# A helical minibinder against a bacterial carbonic anhydrase

A phenylalanine marks this site on a bacterial carbonic anhydrase, with two arginines one turn further along its helix. Beside them, a second helix presents serines and aliphatic side chains, and a loop adds a glutamine.

Target sequence: MRFCTVINCMDGRVQLPVIQYLQNRFNCEYVDVISEPGPNRILAEQTDSTLIASILSRLTISVDKHQSRQIAVVGHHDCAGNPVSKETQLEHLHKAVQFIARRYPEHTVIGLWVDENWRVEEVC

Starting binder: GKSMIQKLLEKLHDFAETTKFKSAEDMEKRIKQFFKDNGGEELFKQEKLLFEVEKDILIDKKFFN

Modelled complex:
């Protein structure tokens, strides 16, 4: 059984598009989901270390118990948890991916953008 | 307790602000030693992930933005 992991927004509009993208992209049967409102902002701004520790605890479960080696972080159009421009969301997304990648240097870490048509683009 | 953790985090931030680090690797080594010197085995075990996240955030701000 192959698992990958996504740190995704809780927004219902992006769940299936992101899962389907990752199943194809990583050739995985299952996608472990870690859900927050605007996770790209949370991981980029780094103002809530308790929340970040909770995210990483759940990521570690996916890595250790399900042998996930492939991780994605998501930003999306019209995100209530990160209500800023696409440019700023992408800056947050790049920073979030770098932060995760530094902690998981032997893993694949990518950033996904979900656009206004709910299509997924791999941006970093 | 909670006040002990808050006091330790305040000391960590002061240490990070007042110390000159040669590199991110140097900073990581010295923060790890700081936790050993100030955290005690029981407190560190209970809150290990939180302290590691604080360490990573401080290093990220200083060397990686």
């Amino acid at each position: 059984m192959r698992f990958c992991t996504v740190i995704n927004c809780m927004d219902g509009r992006v769940q299936l598009p992101v899962i389907q993208y990752l199943q194809n992209r990583f050739n995985c049967e299952y996608v472990d989901v870690i859900s927050e409102p605007g996770p790209n902002r949370i991981l980029a701004e780094q103002t809530d270390s308790t929340l970040i520790a909770s995210i990483l605890s759940r990521l570690t479960i996916s890595v250790d118990k399900h042998q996930s080696r492939q991780i994605a972080v998501v930003g999306h159009h019209d995100c209530a948890g990160n209500p800023v421009s696409k440019e700023t969301q992408l800056e947050h997304l790049h920073k979030a991916v770098q932060f995760i990648a530094r902690r998981y240097p032997e893993h694949t870490v990518i950033g996904l953008w979900v656009d206004e048509n709910w299509r997924v683009e791999e941006v970093c | 307790g909670k006040s002990m953790i808050q006091k330790l985090l305040e000391k960590l931030h002061d240490f990070a602000e007042t110390t000159k680090f040669k590199s991110a690797e140097d900073m990581e080594k010295r923060i790890k030693q700081f936790f050993k010197d100030n955290g005690g085995e029981e407190l560190f075990k209970q809150e290990k992930l939180l302290f590691e996240v604080e360490k990573d955030i401080l290093i990220d701000k200083k060397f990686f933005n």

The 65-residue binder meets the site with its third helix, where all mutations lie unless noted. Every structure and outcome here is a computed prediction, with no laboratory measurement behind it. Each variant is compared with the parent sequence, the best design up to that point.

## 1. L49H/V53L/D60Y

In the starting binder, L49 rests on target A53 and S57, V53 covers target S49, I52 and A53, and D60 touches target F99 while forming a salt bridge with R102. Predicted affinity falls sharply with the three mutations, and no reliable binding mode emerges. Disturbed nonpolar packing and the lost charge pair are both plausible causes.

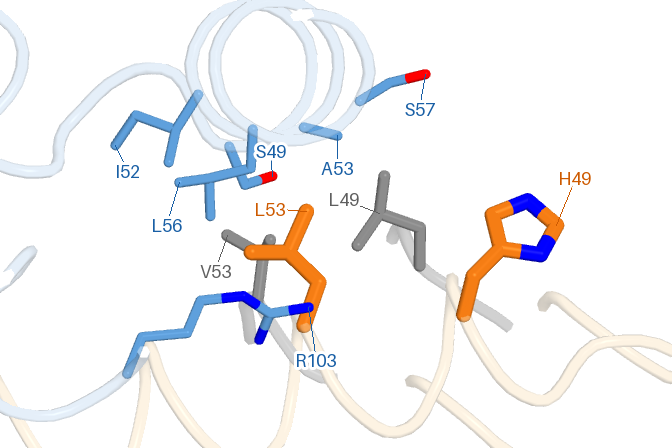
V53L and L49H near target S49, I52, A53 and S57, with old side chains gray, new ones orange and target residues blue. Dashes in these pictures mark polar contacts in a single prediction; some don't hold up in repeat predictions, and the text doesn't count them.

## 2. L50R/E54R/D60G

Binder L50 and E54 both lie against target S49, E54 with a hydrogen bond, while D60 pairs with target R102. Computed binding goes down steeply, leaving the binder's placement uncertain. Adding two arginines and removing two acids may suit an arginine-bearing site poorly, and glycine could also loosen the helix.

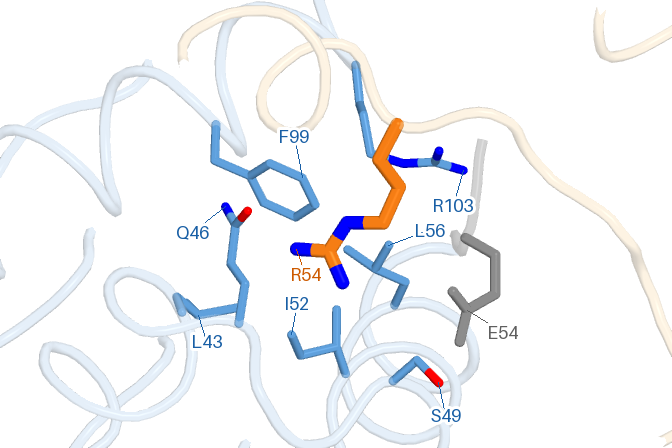
E54R, overlaid on the parent's pose, near target Q46, S49 and I52.

## 3. E54H

Binder E54, which touches and hydrogen-bonds to target S49, now changes alone. Predicted affinity rises, and E54H enters the parent sequence. Histidine keeps both interactions, while binder I57 loses its contact with S49. The contacts do not explain the gain, though a compact, mostly neutral ring may cost less to shield from water than a carboxylate.

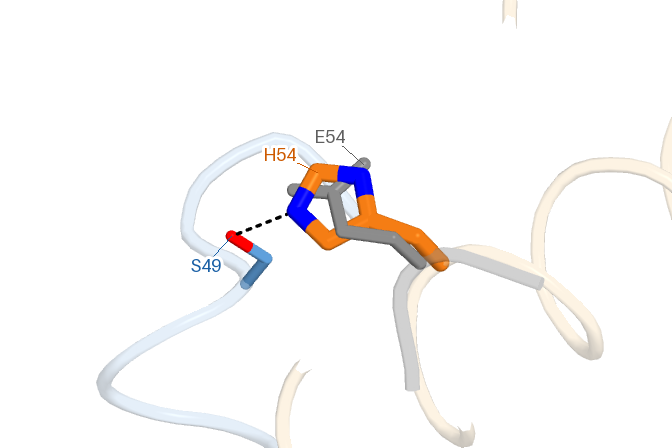
E54H beside target S49.

## 4. F64Q

Near the end of the helix, binder F64 leans on target R102. With glutamine in its place, predicted affinity falls a long way and the complex is poorly defined. An aromatic ring offers arginine a broad, flat surface, which a smaller polar amide probably cannot replace.

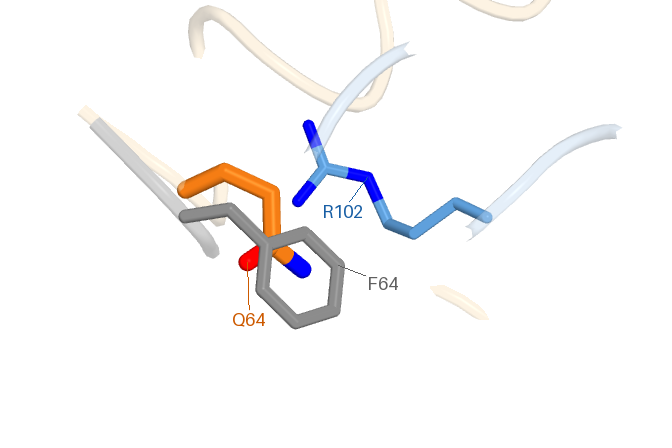
F64Q beside target R102.

## 5. D56V/I57Y

Binder D56 touches target F99 and forms a salt bridge with R103, and I57 meets Q46 in the target's loop. Changing both sends computed binding far down, with no dependable pose. Valine removes the charge and favors helices only weakly, while tyrosine may crowd the loop. Either could be responsible.

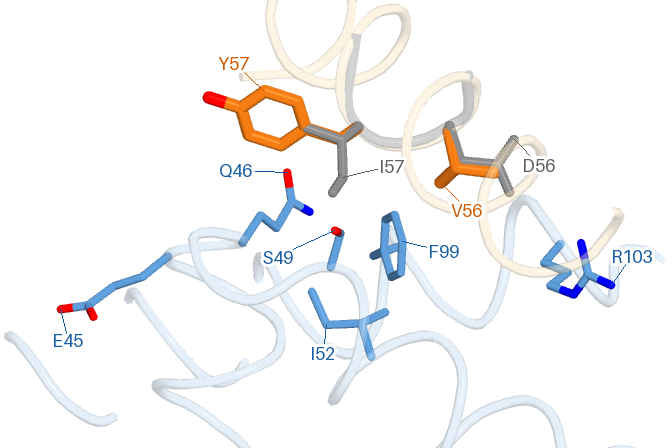
I57Y and D56V, overlaid on the parent's pose, near target Q46, F99 and R103.

## 6. L49Y/L50T

In the parent sequence, L49 sits on target A53, L56 and S57, and L50 on target S49. The variant shows a large fall in predicted affinity and cannot be placed reliably. A bulky ring and a short polar side chain may fit this helix face less well than the paired leucines.

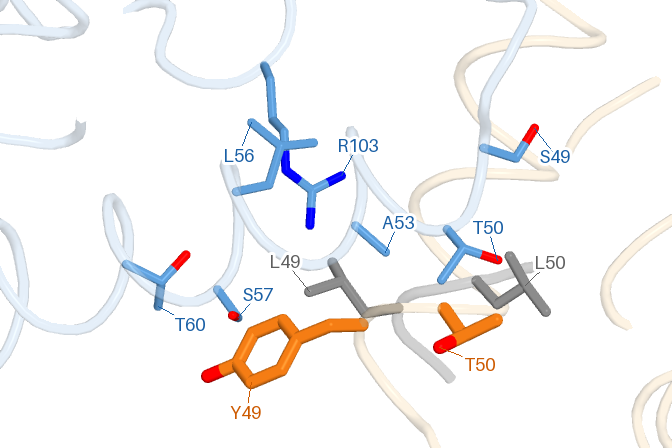
L49Y and L50T near target S49, A53, L56 and S57.

## 7. I57F/D60L/F64M

These binder positions run along one helix face: I57 contacts target Q46, D60 target F99 and R102, and F64 that same arginine. Computed binding goes down heavily, and no clear arrangement remains. Target R102 loses its acidic and aromatic partners together, a likely cost, although the larger residue at 57 may contribute.

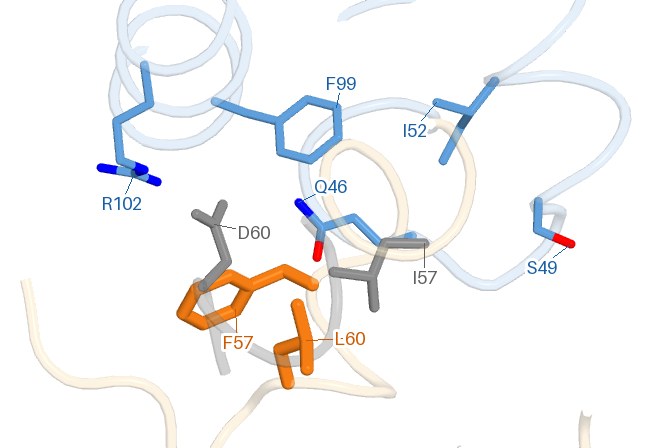
I57F and D60L, overlaid on the parent's pose, near target Q46, F99 and R102.

## 8. L50Y/D56L/I57N

Binder L50 touches target S49, D56 engages target F99 and R103, and I57 reaches target Q46. Predicted affinity falls far below the parent's, and the interface is unresolved. Two aliphatic contacts change along with a salt bridge, so the loss cannot be assigned to one mutation.

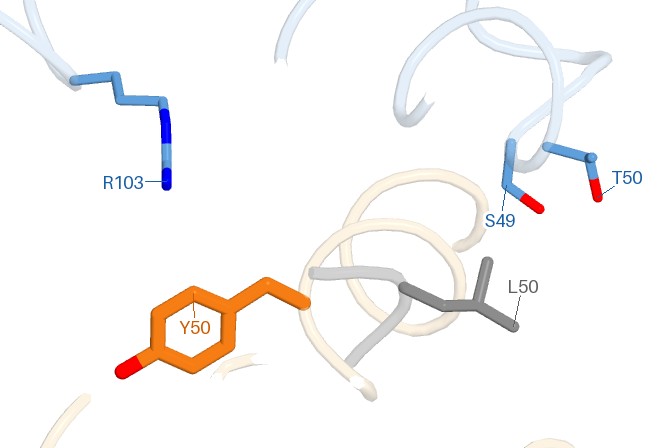
L50Y, overlaid on the parent's pose, with target S49, T50 and R103.

## 9. V53D/D56V/I57L

Binder V53 nestles among target S49, I52 and A53, with D56 at target F99 and R103 and I57 at target Q46. Here computed binding goes down sharply, without a trustworthy pose. Pressing a carboxylate against isoleucine and alanine is probably costly, but the other two mutations may share the blame.

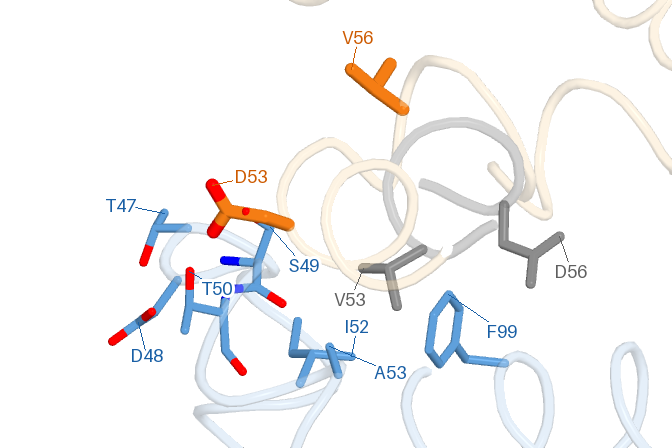
V53D and D56V, overlaid on the parent's pose, near target S49, I52, A53 and F99.

## 10. L50S/D60N

Serine replaces the binder leucine lying on target S49, and asparagine replaces the aspartate at target F99 and R102. Predicted affinity falls steeply, and the binder's position becomes doubtful. The variant gives up both nonpolar surface and a charge, and this comparison cannot separate their effects.

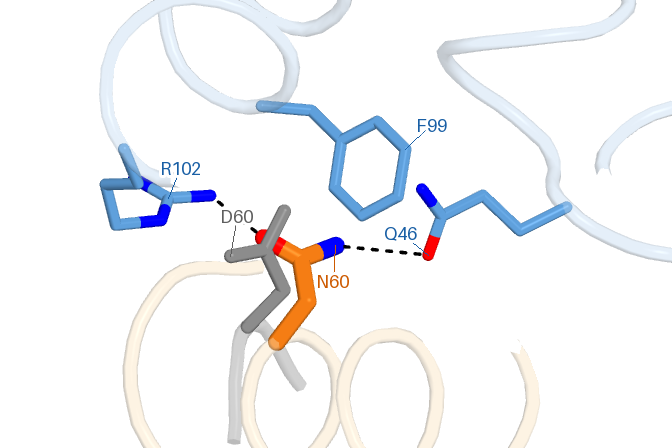
D60N near target Q46, F99 and R102.

## 11. D56M/K62E

Binder D56 contacts target F99 and R103, whereas K62 has no lasting contact with the target. Computed binding goes down by a wide margin, and no convincing complex forms. The lost salt bridge could matter, as could an indirect effect of reversing the charge at 62.

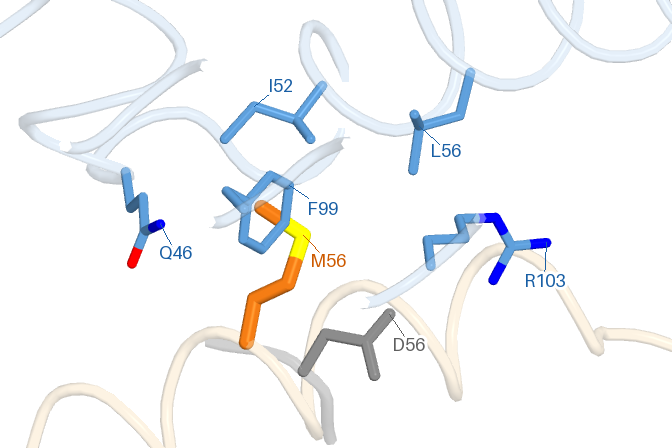
D56M, overlaid on the parent's pose, near target L56, F99 and R103.

## 12. E52Q

In the parent sequence, E52 forms a salt bridge with target R103. Exchanging the acid for its amide brings a large fall in predicted affinity and an uncertain pose. Because glutamine has nearly the same size and shape, the negative charge is probably what counts.

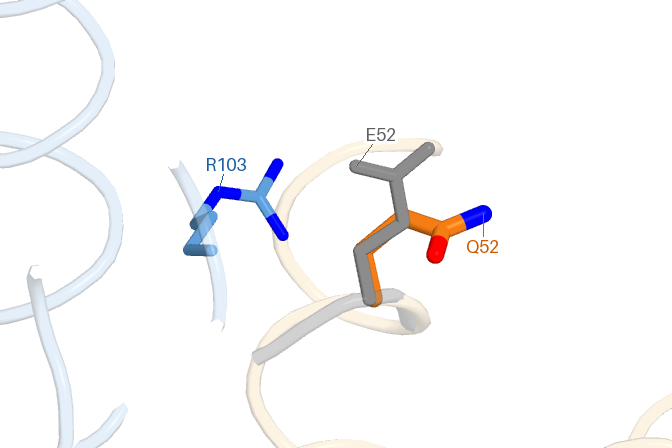
E52Q beside target R103.

## 13. D56L

Leucine alone replaces binder D56, the neighbor of target F99 and charge partner of R103. Computed binding goes far down, with no settled placement. Leucine forfeits the salt bridge, and its branched shape may not pack well enough here to compensate.

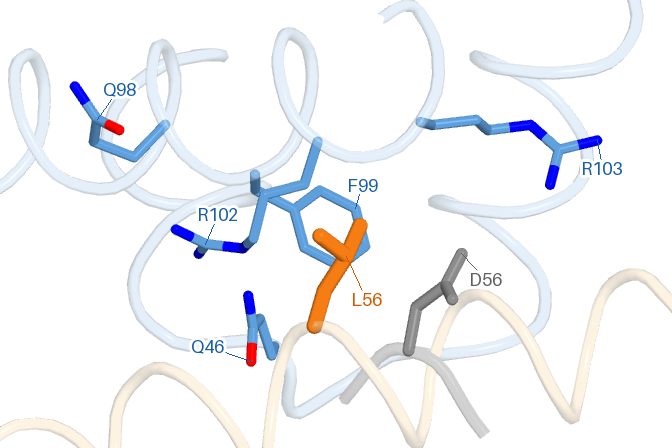
D56L, overlaid on the parent's pose, near target F99, R102 and R103.

## 14. E52W

Binder E52, paired with target R103, becomes tryptophan. Predicted affinity falls sharply and the binding mode is unclear. Although tryptophan can stack on arginine, this result and E52Q together suggest that the position needs an acid.

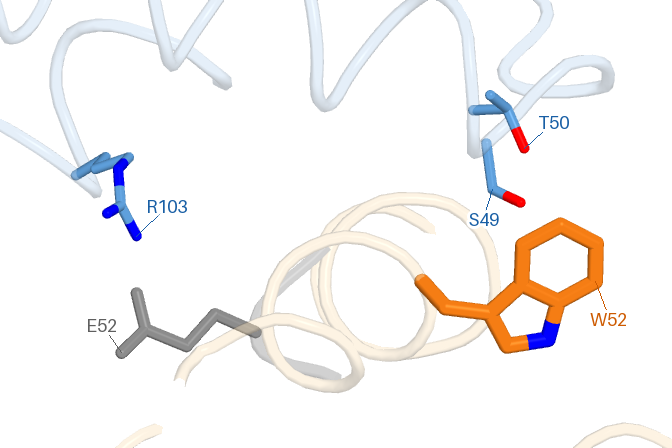
E52W, overlaid on the parent's pose, with target S49, T50 and R103.

## 15. K7I/K55M/D56M

Neither K7, in the binder's first helix, nor K55 touches the target consistently, while D56 meets target F99 and R103. Computed binding goes up, and all three mutations join the parent sequence.

Binder M56 gives up the salt bridge but lies against target L56, F99 and R103; I7 and M55 make no regular target contact. Methionine's long, flexible chain may reach nonpolar surface that leucine cannot. Yet D56M also appears in the unfavorable variant 11, so its companions matter and it cannot take sole credit. Removing two lysines might ease repulsion from the target's arginines or stabilize the binder.

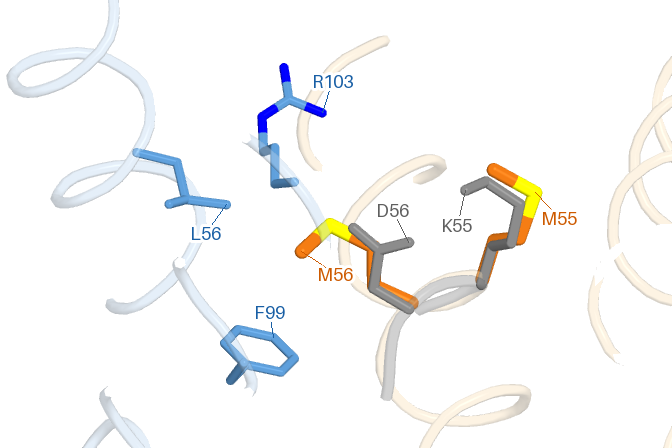
D56M and K55M with target L56, F99 and R103.

## 16. M56R/I57V

Binder M56 spans target L56, F99 and R103, and I57 now touches target F99 as well as Q46. With both replaced, predicted affinity falls heavily and no credible pose results. Arginine at 56 would probably repel target R103, and the shorter valine may reduce packing too.

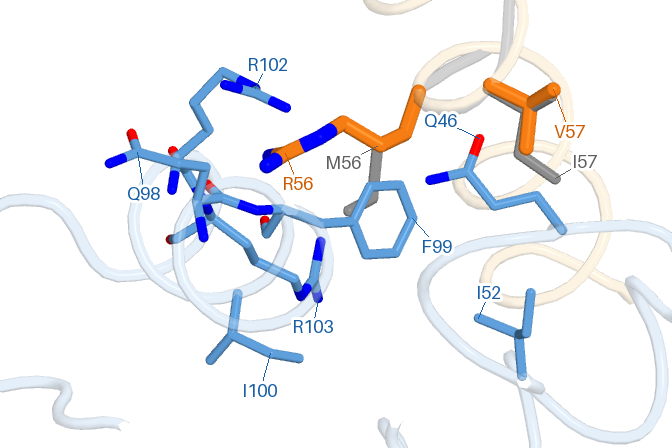
I57V and M56R, overlaid on the parent's pose, near target Q46, F99, R102 and R103.

## 17. K45P/D60N

Binder K45, early in the third helix, has no persistent target contact, and D60 at this stage holds only its salt bridge with target R102. Predicted affinity rises, and both mutations are carried forward.

Binder N60 hydrogen-bonds to target Q46 and R102 and rests on F99. P45 stays clear of steady contact, but binder E52 gains packing against target R103 and I57 regains target S49. An amide can both donate and accept hydrogen bonds, which may help it link loop and helix, while proline may adjust the start of the binder's helix. Neither mutation is tested alone, and the loss in variant 10 could reflect L50S or the different parent.

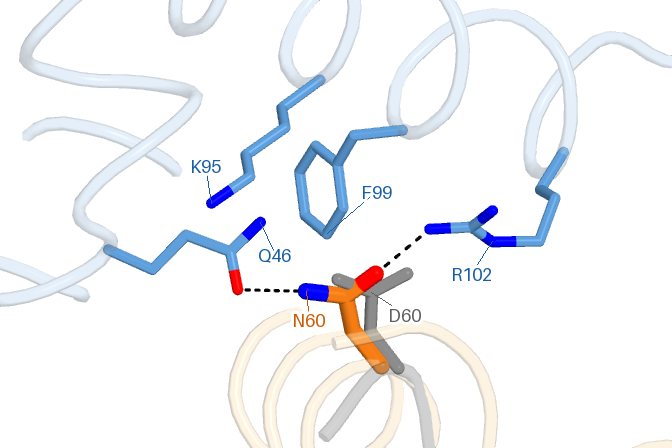
D60N among target Q46, K95, F99 and R102.

## 18. H54Y

Binder H54 touches target S49 and hydrogen-bonds to it. With tyrosine, computed binding goes down steeply. The new ring still lies on S49, but the hydrogen bond is gone. Glutamate and histidine both make that bond, so tyrosine's hydroxyl probably sits too far out to supply it.

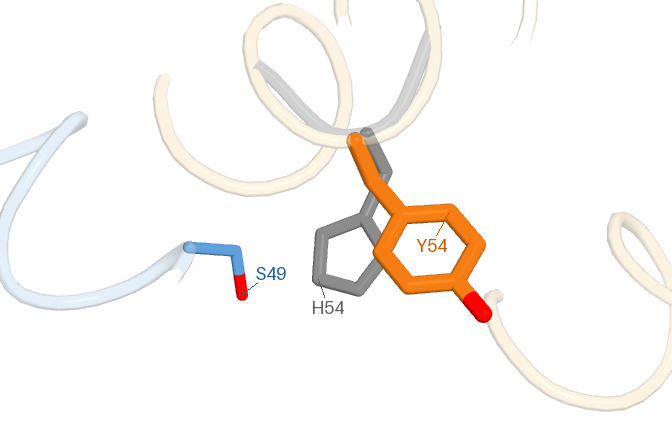
H54Y beside target S49.

## What this target wants from a binder

The best design is variant 17, which carries K7I/K45P/E54H/K55M/D56M/D60N. Its predicted affinity is far above that of the start, and its interface is modelled with confidence.

Final sequence: GKSMIQILLEKLHDFAETTKFKSAEDMEKRIKQFFKDNGGEELFPQEKLLFEVHMMILINKKFFN

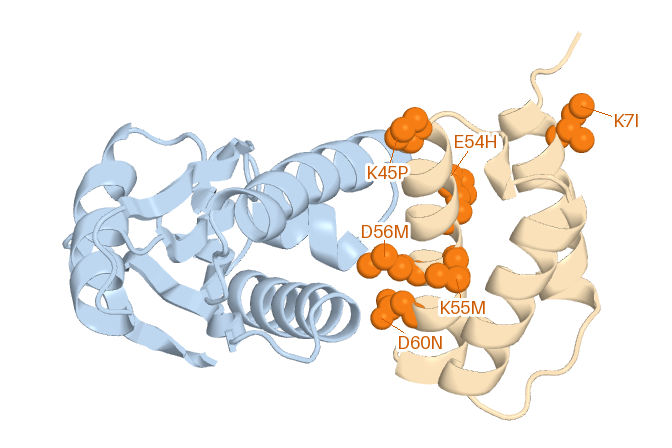
The final complex, with the target pale blue, the binder pale orange and side chains that differ from the start as orange spheres.

The predictions favor one binder helix spanning both target helices and the loop. Aliphatic L49, L50 and V53 cover the target face from S49 to S57, and I57 reaches target Q46 and S49, although these positions are only ever changed in combinations. Position 54 prefers a side chain that hydrogen-bonds to target S49, with histidine the best of those tried.

Around target F99 and its arginines, the favored set is an acid at 52 for R103, methionine at 56 for L56 and F99, asparagine at 60 for Q46 and R102, and phenylalanine at 64 for R102. Binder N65 adds a hydrogen bond to target K95, but is untested. Support for M56 comes only alongside K7I/K55M, and for N60 only alongside K45P, so those groups are best kept together.

The single mutations warn against neutralizing E52, replacing F64 with a polar amide, and placing leucine at 56 or tyrosine at 54. With less certainty, the predictions also disfavor arginine at 50, 54 or 56, an acid at 53, and polar or bulky replacements along the aliphatic face.